Designing a minibinder for a mycothiol-dependent maleylpyruvate isomerase domain protein

The target was a bacterial mycothiol-dependent maleylpyruvate isomerase metal-binding domain-containing protein.

Target sequence: MSLERTWLLGTARAEREALGRTIQYMPNEAWEAPSASEGWRNRDIVAHLASGEVAAAAVMGGETSAEIEEFVKSLGNGPMSVDAFNDFAVRRRAEGSFRSVVGEWGKAADLFLARASSGPPEDWDGRRVPWVNGQMRISYMVQSRVMEWWFHGEDLRAGGELPARLEHPPIYCVNDLAVRLIPYSLGLAGLSYPGRSVRIELEAVGGGSWHYGLAPRETPDPKRKPDCVIEGRGYPFALVAGRRAPADYYLSEGVLQIGGDEDIGEAVLANLRAFA

Starting binder sequence: MSENEEAYRIVKQVPNEDLFEILEKGSTMTDEELKKLVREIAKKNGVPELSFKQARQVYKFLLQLKF

Co-folded model of the target and the binder:
């Protein structure tokens, strides 16, 4: 179920270092320019990552996230949203020096990785830490940070006109997480397919093979043909999962293809998300 | 304690897979069925039996997160 510990920790360290180099090579003038994320400058992407890393490092160490607690308290009985938290976190860092924001991110990312790697191997799937969306296995915490670092790294690279990072390990982490979240993603859209299943077959960078039930905790019958098969390439699938590209475009171009029950396949792709 | 603080206190004690189940199944349930499901899942995870008000607050919190 979880990705293998030595492999995933190695992938995370490589992605931490790659993001650090992206930040180092960004043209200075790019930092204050608008980013691909509406309402954020490129420096605000790093502020968002810093907030996430501080929170992740804290919970990995058995602490609570002070910033999440402060945000929830500040809402009172008002509406809760992840976007509202992200804006809260970015605004708190907007007037500080950018150098301090980068330092905060790097220090917290290093602490997170140190804490993630320090426990006994049985903790990998057995230990959970409190997150905004419930108790999360530490293996999934690490995988989710790899996804955050790679995707936001891509946002920064585009904004700084740096080459895309087309590497199998981080993109596979994105796709594996997105596929695991399919029942949740469908539920958010008000869709339910109990007893139905999907097979996903992706080639090239980030590719893999998955076979999941479309409702939580359902294991597909291996003797029964999957209700839906989605085929294509790993990188385009990751961009759909990260909401950086529309599935309809890739379907019309034949880059992604649906076999079997097309209504199910379209619902899966339309609601696909790598982030919770 | 505010509604959000109370909901978050409960949510952070429950495995995220169980919360995902609430969101998936809740899309086809009546309010009464949903409140019962939330209470059962919280109790299974060591959270004291919730009032119907608390169960509603948890579900509202989850929907608003838009994971």
């Amino acid at each position: 179920m979880s990705l293998e510990r030595t492999w995933l920790l190695g992938t995370a360290r490589a992605e931490r270092e790659a993001l650090g180099r992206t930040i180092q090579y960004m043209p200075n003038e790019a930092w204050e320019a608008p980013s691909a994320s509406e309402g954020w400058r490129n420096r605000d992407i790093v502020a968002h990552l810093a907030s996430g890393e501080v929170a992740a490092a804290a919970v990995m160490g058995g602490e609570t996230s002070a910033e999440i607690e402060e945000f929830v308290k500040s809402l009172g009985n008002g509406p809760m949203s992840v976007d509202a938290f992200n804006d809260f976190a970015v605004r708190r860092r907007a007037e500080g020096s950018f150098r301090s924001v980068v330092g905060e991110w790097g220090k917290a990312a290093d602490l997170f990785l140190a804490r993630a790697s320090s426990g006994p191997p049985e903790d990998w799937d057995g230990r959970r830490v409190p997150w905004v969306n419930g108790q999360m296995r530490i293996s999934y915490m690490v995988q989710s940070r790899v996804m955050e670092w790679w995707f936001h790294g891509e946002d920064l690279r585009a904004g700084g006109e740096l080459p895309a990072r087309l590497e199998h390990p981080p993109i596979y982490c994105v796709n594996d997480l997105a596929v695991r979240l399919i029942p949740y993603s469908l539920g958010l859209a008000g869709l339910s397919y109990p007893g139905r299943s999907v097979r996903i077959e992706l080639e090239a960078v980030g590719g893999g093979s998955w076979h999941y039930g479309l409702a939580p905790r359902e294991t597909p019958d291996p003797k029964r043909k999957p209700d839906c098969v989605i085929e294509g390439r790993g990188y385009p699938f990751a961009l759909v999962a990260g909401r950086r590209a529309p599935a309809d475009y890739y379907l019309s171009e034949g880059v992604l293809q649906i076999g079997g029950d097309e209504d199910i396949g379209e619902a899966v792709l339309a609601n696909l998300r790598a982030f919770a | 304690m505010s509604e959000n603080e109370e909901a978050y206190r409960i949510v952070k004690q429950v495995p995220n897979e169980d919360l995902f189940e609430i969101l998936e199944k809740g899309s086809t349930m009546t309010d009464e069925e949903l409140k019962k499901l939330v209470r059962e899942i919280a109790k299974k995870n060591g959270v004291p039996e919730l009032s119907f008000k608390q169960a509603r607050q948890v579900y509202k919190f989850l929907l608003q997160l838009k994971f």

Every structure and binding outcome described here was predicted by computation rather than measured.

1. Upon S27D/F67Y, the complex was predicted to form less readily. Binder Ser27 had rested against target Gly190, which the charged aspartate only grazed. Binder Tyr67 kept the phenylalanine's contact with target Ala276 but lost Asn133 and a backbone hydrogen bond to Arg273. Binder Glu24 also lost its hydrogen bond to target Ser192, so either mutation could have been responsible.

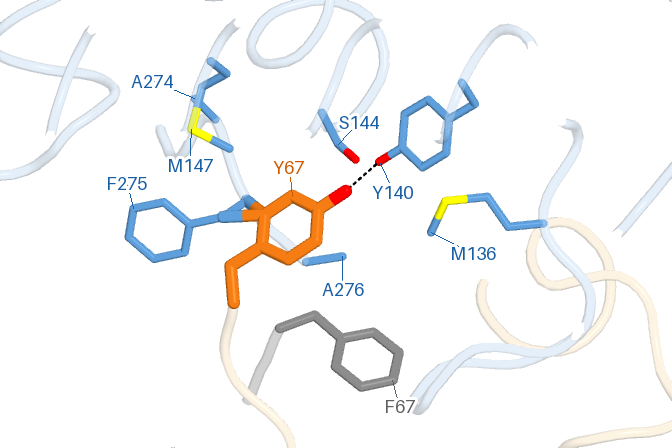
F67Y near target Phe275 and Ala276, with the old binder laid onto the new pose, the old side chain gray, the new one orange and target residues blue. Throughout, dashed lines are the polar contacts of just the one model drawn; the text goes by what most predictions agree on, which may be fewer bonds.

2. Once K12E/L23Y was introduced, the predicted interaction weakened sharply, and the binder could not be placed reliably. Binder Lys12 had formed a salt bridge with target Glu69, which a glutamate might repel. Binder Leu23 had lain against target Tyr184 and Leu188, where a tyrosine might be too bulky. Without a dependable structure, both explanations remained conjecture.

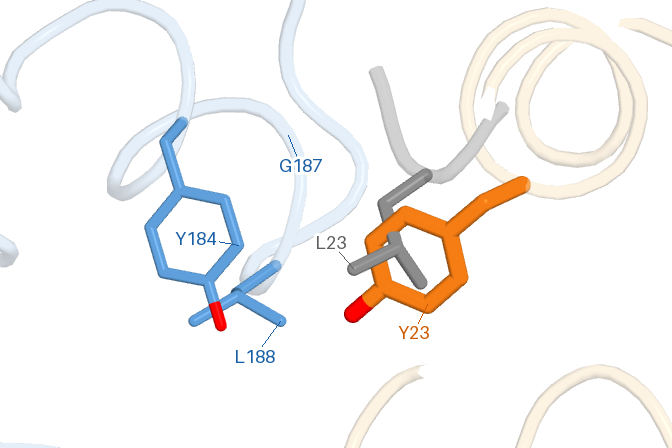
L23Y beside target Tyr184, Gly187 and Leu188.

3. Variant E17D/L19E behaved as a severely compromised binder in the prediction, again with no trustworthy placement. Binder Glu17 had paired with target Arg128 and Arg137, and aspartate has a shorter reach. Binder Leu19 had only brushed target Asn133 and Gly134, so a charge there may instead have disturbed the binder's own packing.

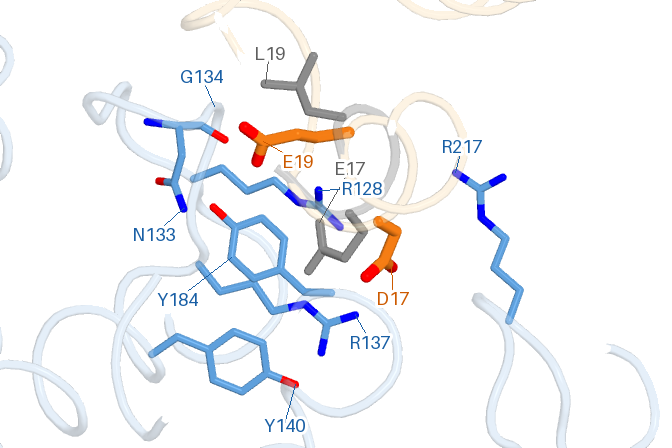
E17D/L19E with target Arg128, Asn133, Gly134 and Arg137.

4. Upon K12T/E24Y, the complex was predicted to form more readily, and this mutant became the parent sequence. Binder Thr12 exchanged the salt bridge to target Glu69 for contact with Pro130, keeping its backbone hydrogen bond to Gln135. Binder Glu24 had touched target Ser192 and Pro216; Tyr24 also reached Pro183 and Ala215 and hydrogen-bonded to the Tyr193 backbone. Binder Val11 gained contact with target Asn133. An aromatic ring plausibly suited the proline-rich patch, although neither mutation was tested alone.

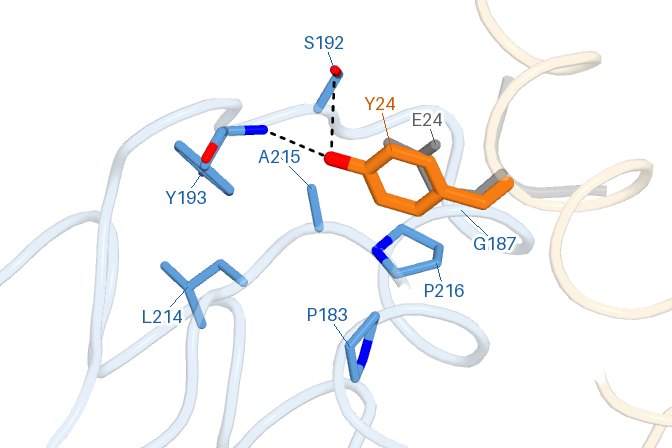
E24Y among target Pro183, Ser192, Tyr193, Ala215 and Pro216.

5. Once N4Y/E5M was introduced, the modelled interaction weakened. Binder Tyr4 spread onto target Asn77 and Met80 but lacked the asparagine's hydrogen bond to the Gly76 backbone. Binder Met5 added target Glu69 to the existing contacts with Val72 and Lys73. Meanwhile, binder Ser2 left target Gly76, and binder Glu3 lost its backbone hydrogen bond to target Asn77. The extra contact apparently did not repay the lost hydrogen bonds.

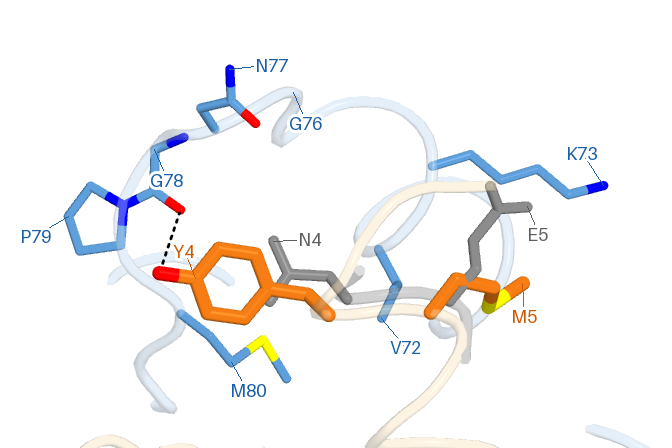
N4Y/E5M along target Val72, Lys73 and the loop from Gly76 to Met80.

6. Variant S2M/N4H behaved as a compromised binder in the model. Binder Met2 found no lasting partner, whereas serine had hydrogen-bonded to the backbone of target Gly76. Binder His4 touched target Met80 and kept the bond to Gly78, but not that to Gly76. Binder Glu3 and Gln64 lost hydrogen bonds to target Asn77 and Met80, respectively. Together with mutant 5, this suggested that the target loop preferred small polar partners.

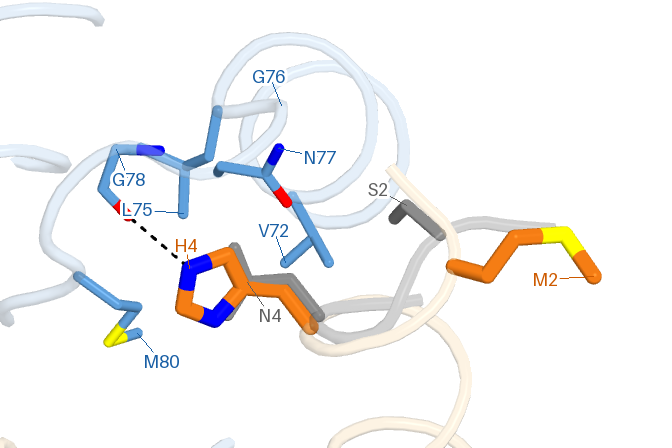
S2M/N4H beside target Leu75, Gly76, Gly78 and Met80.

7. Upon Y24K/L65F, the complex was predicted to form far less readily. Binder Lys24 still touched target Pro183 and Pro216 and added Tyr184, but lost Ser192, Ala215 and the hydrogen bond to Tyr193. Binder Phe65 kept target Val82 and Val132 but gave up the leucine's contacts with Met80 and Asn133. Binder Ser27 also left target Gly190. Both new side chains probably fitted less well, though their shares could not be separated.

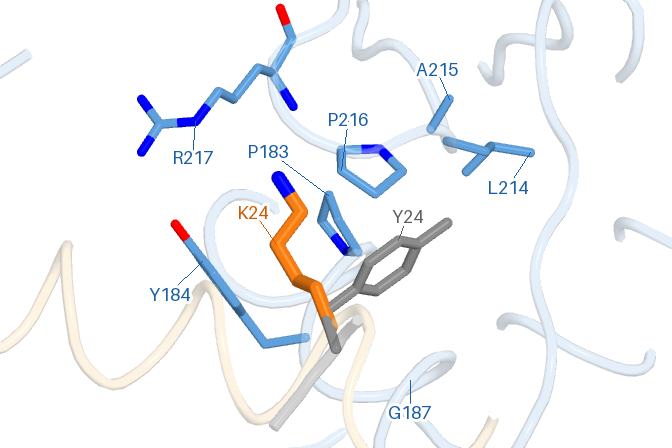
Y24K near target Pro183, Tyr184, Ala215 and Pro216.

8. Once P15V/E17D was introduced, the predicted interaction persisted essentially unaltered, and the parent sequence was retained. Binder Val15 lay against target Arg128, as proline had. Binder Asp17 lost the salt bridges to target Arg128 and Arg137, which therefore seemed dispensable here. This cast suspicion on L19E in mutant 3, although that mutant had a different parent.

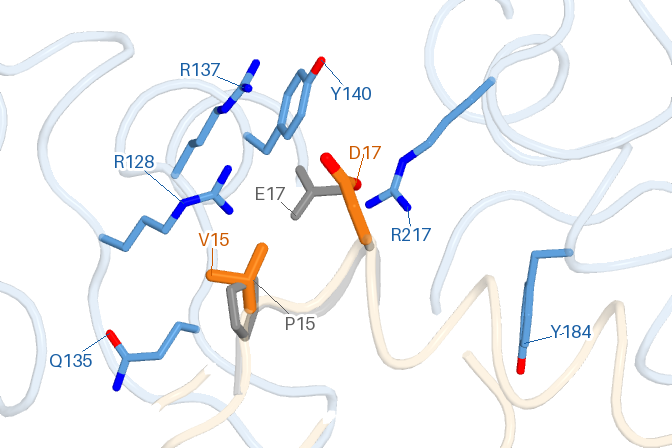
P15V/E17D with target Arg128, Arg137 and Arg217.

9. Variant P15D/F61W behaved as an improved binder in the prediction and became the parent sequence. Where proline had merely touched target Arg128, binder Asp15 formed a salt bridge, taking it over from binder Glu17. Binder Phe61 had contacted target Met80 and Val132; Trp61 lay against Val72 and Met80 and hydrogen-bonded to the Val132 backbone. Tryptophan offers a broad nonpolar face and an NH donor, which seemed to suit this site, but either mutation might have supplied the gain.

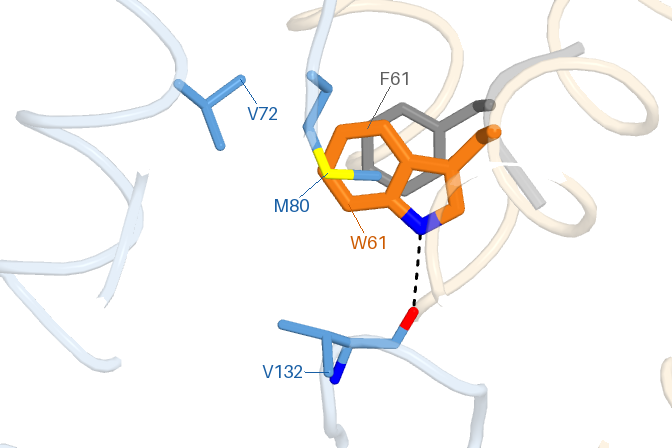
F61W among target Val72, Met80 and Val132.

10. Upon R9K/N16M, the complex was predicted to form about as readily, so neither mutation was kept. Neither arginine nor lysine at binder position 9 engaged the target consistently. Binder Met16 preserved the backbone hydrogen bond with target Gln135 and reached beyond the asparagine to Asn133, Tyr140 and Phe275. These added contacts brought no evident benefit.

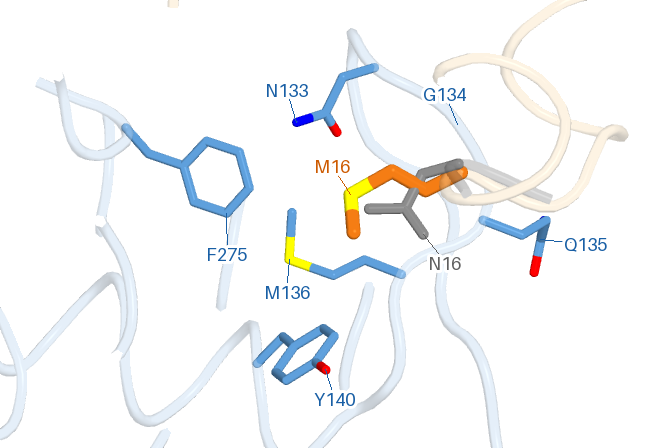
N16M near target Gln135, Met136, Tyr140 and Phe275.

11. Once N16M/K66M was introduced, the modelled interaction remained much the same, and the parent sequence stood. Binder Met16 made the same contacts as in mutant 10, while binder position 66 only skimmed target Arg273 with either side chain. Binder Phe67 gained target Leu188, and binder Tyr24 lost target Ser192 and its hydrogen bond to Tyr193. That bond was apparently not essential.

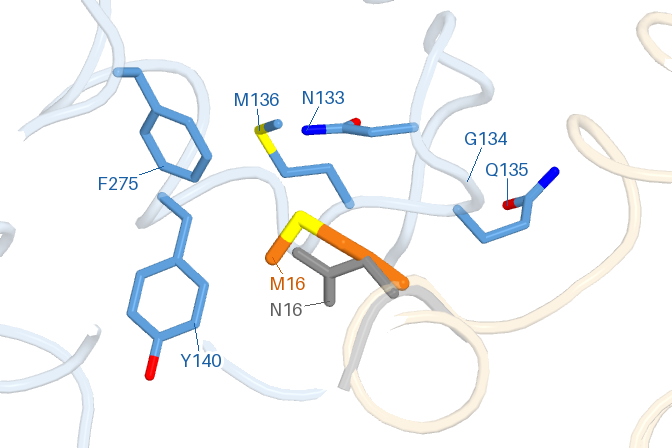
N16M with target Asn133, Gly134, Tyr140 and Phe275.

12. Variant F20W/F67W behaved as a binder roughly equivalent to the parent sequence in the model and was not carried forward. Binder Trp20 kept the phenylalanine's contacts with target Leu181 and Tyr184 but lost Asn133. Binder residue 67 moved from target Asn133 to Leu188, Arg273 and Phe275. Both sites seemed to accept a larger ring without a net gain.

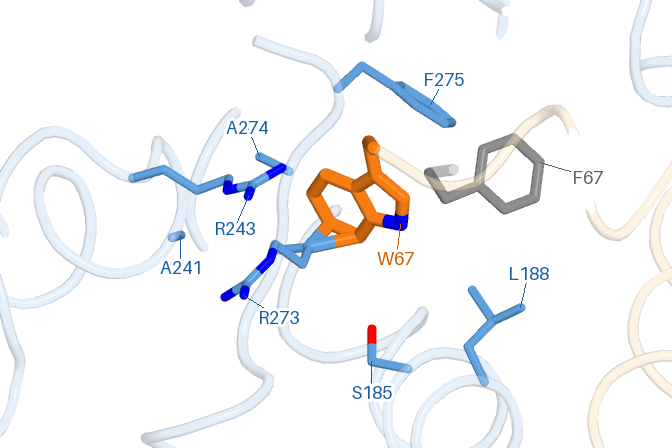
F67W near target Leu188, Arg273 and Phe275, with the old binder laid onto the new pose.

13. Upon V14G/E21L, the complex was predicted to form far less readily. Binder Leu21 touched target Pro216 but could not replace the glutamate's salt bridge with Arg217. Binder Gly14 kept the backbone hydrogen bond with target Gln135, although glycine may have loosened the binder's loop. Binder Tyr24 also lost its bond to target Tyr193, a loss tolerated in mutant 11. The missing charge, the added flexibility or both were likelier causes.

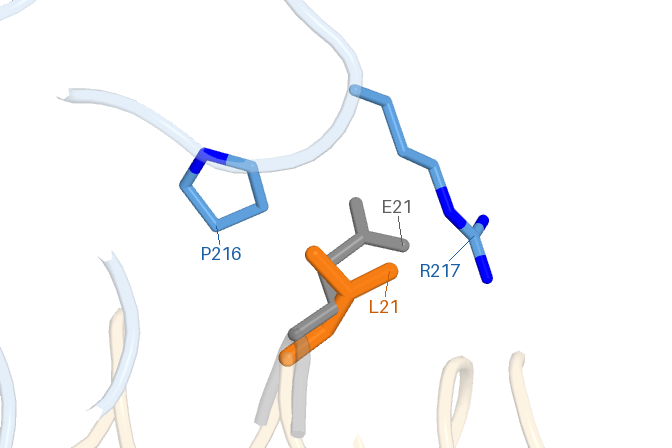
E21L beside target Pro216 and Arg217.

14. Once E21D/L23I was introduced, the predicted interaction persisted with little change, leaving the parent sequence in place. Binder Asp21 maintained the salt bridge with target Arg217, suggesting that charge mattered more than length. Binder Ile23 kept the leucine's contact with target Leu188 and added Tyr184 and Gly187, so either aliphatic side chain appeared to fit.

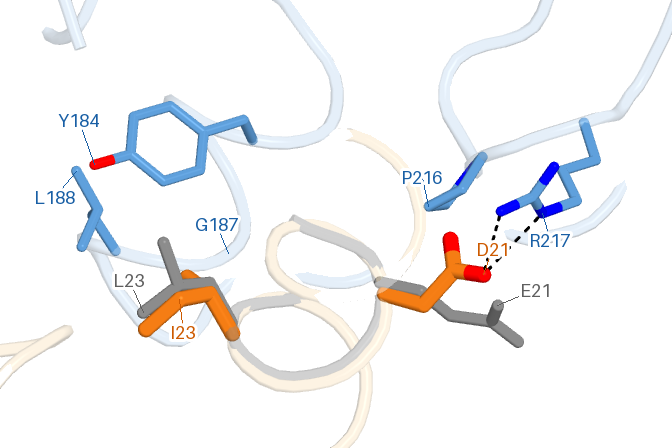
E21D/L23I with target Tyr184, Gly187, Leu188 and Arg217.

15. Variant E3L/V14I was predicted to bind about as well as the parent sequence and was not adopted. Binder Leu3 and Ile14 retained the hydrogen bonds to target Asn77 and Gln135, respectively. Both bonds came from the binder's backbone, which probably explained the tolerance. Binder Tyr24 again lost its bond to target Tyr193 without apparent cost.

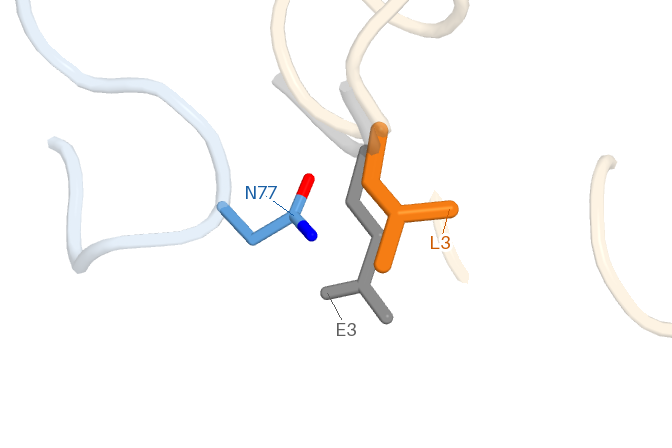
E3L beside target Asn77.

The best design was mutant 9, which carried K12T/P15D/E24Y/F61W. It was predicted to bind far better than the starting design, with a confidently modelled interface.

Final binder sequence: MSENEEAYRIVTQVDNEDLFEILYKGSTMTDEELKKLVREIAKKNGVPELSFKQARQVYKWLLQLKF

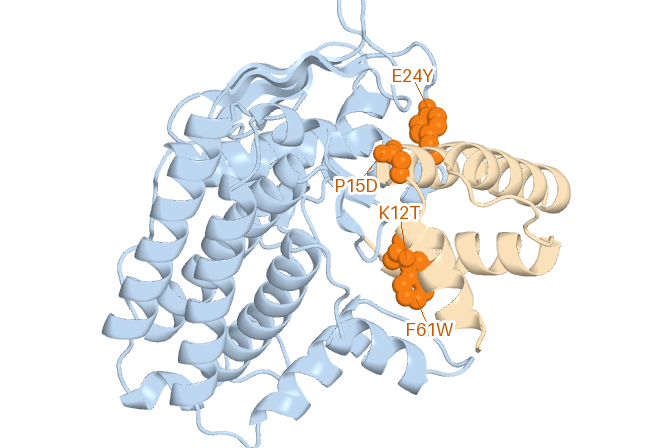
The final complex, with the target pale blue, the binder pale orange and the side chains that differ from the start as orange spheres.

Because the mutations came in pairs, the preferences at individual positions remained inferences. The predictions favored aromatic side chains that could also donate a hydrogen bond: binder Tyr24 against target Pro183, Ala215 and Pro216, and binder Trp61 against target Val72 and Met80. They also favored acidic binder residues facing target arginines, with Asp15 at Arg128 and glutamate or aspartate at position 21 opposite Arg217.

Small polar Ser2 and Asn4 of the binder suited the target loop around Gly76, while binder Thr12, Val14 and Asn16 held target Gln135 through their backbones. Nonpolar contact came from an aromatic ring at binder position 20 against target Leu181 and Tyr184, leucine or isoleucine at binder position 23 against target Leu188, and binder Leu65 against target Met80 and Val132.

The predictions argued for avoiding bulky residues at binder positions 2 and 4, glycine at 14, loss of the acid at 21, lysine at 24 and phenylalanine at 65. Acids at 12, 19 and 27 and tyrosines at 23 and 67 also appeared only in mutants that fared worse. Added contact alone, as with binder Met16 or Trp67, did not improve predicted binding.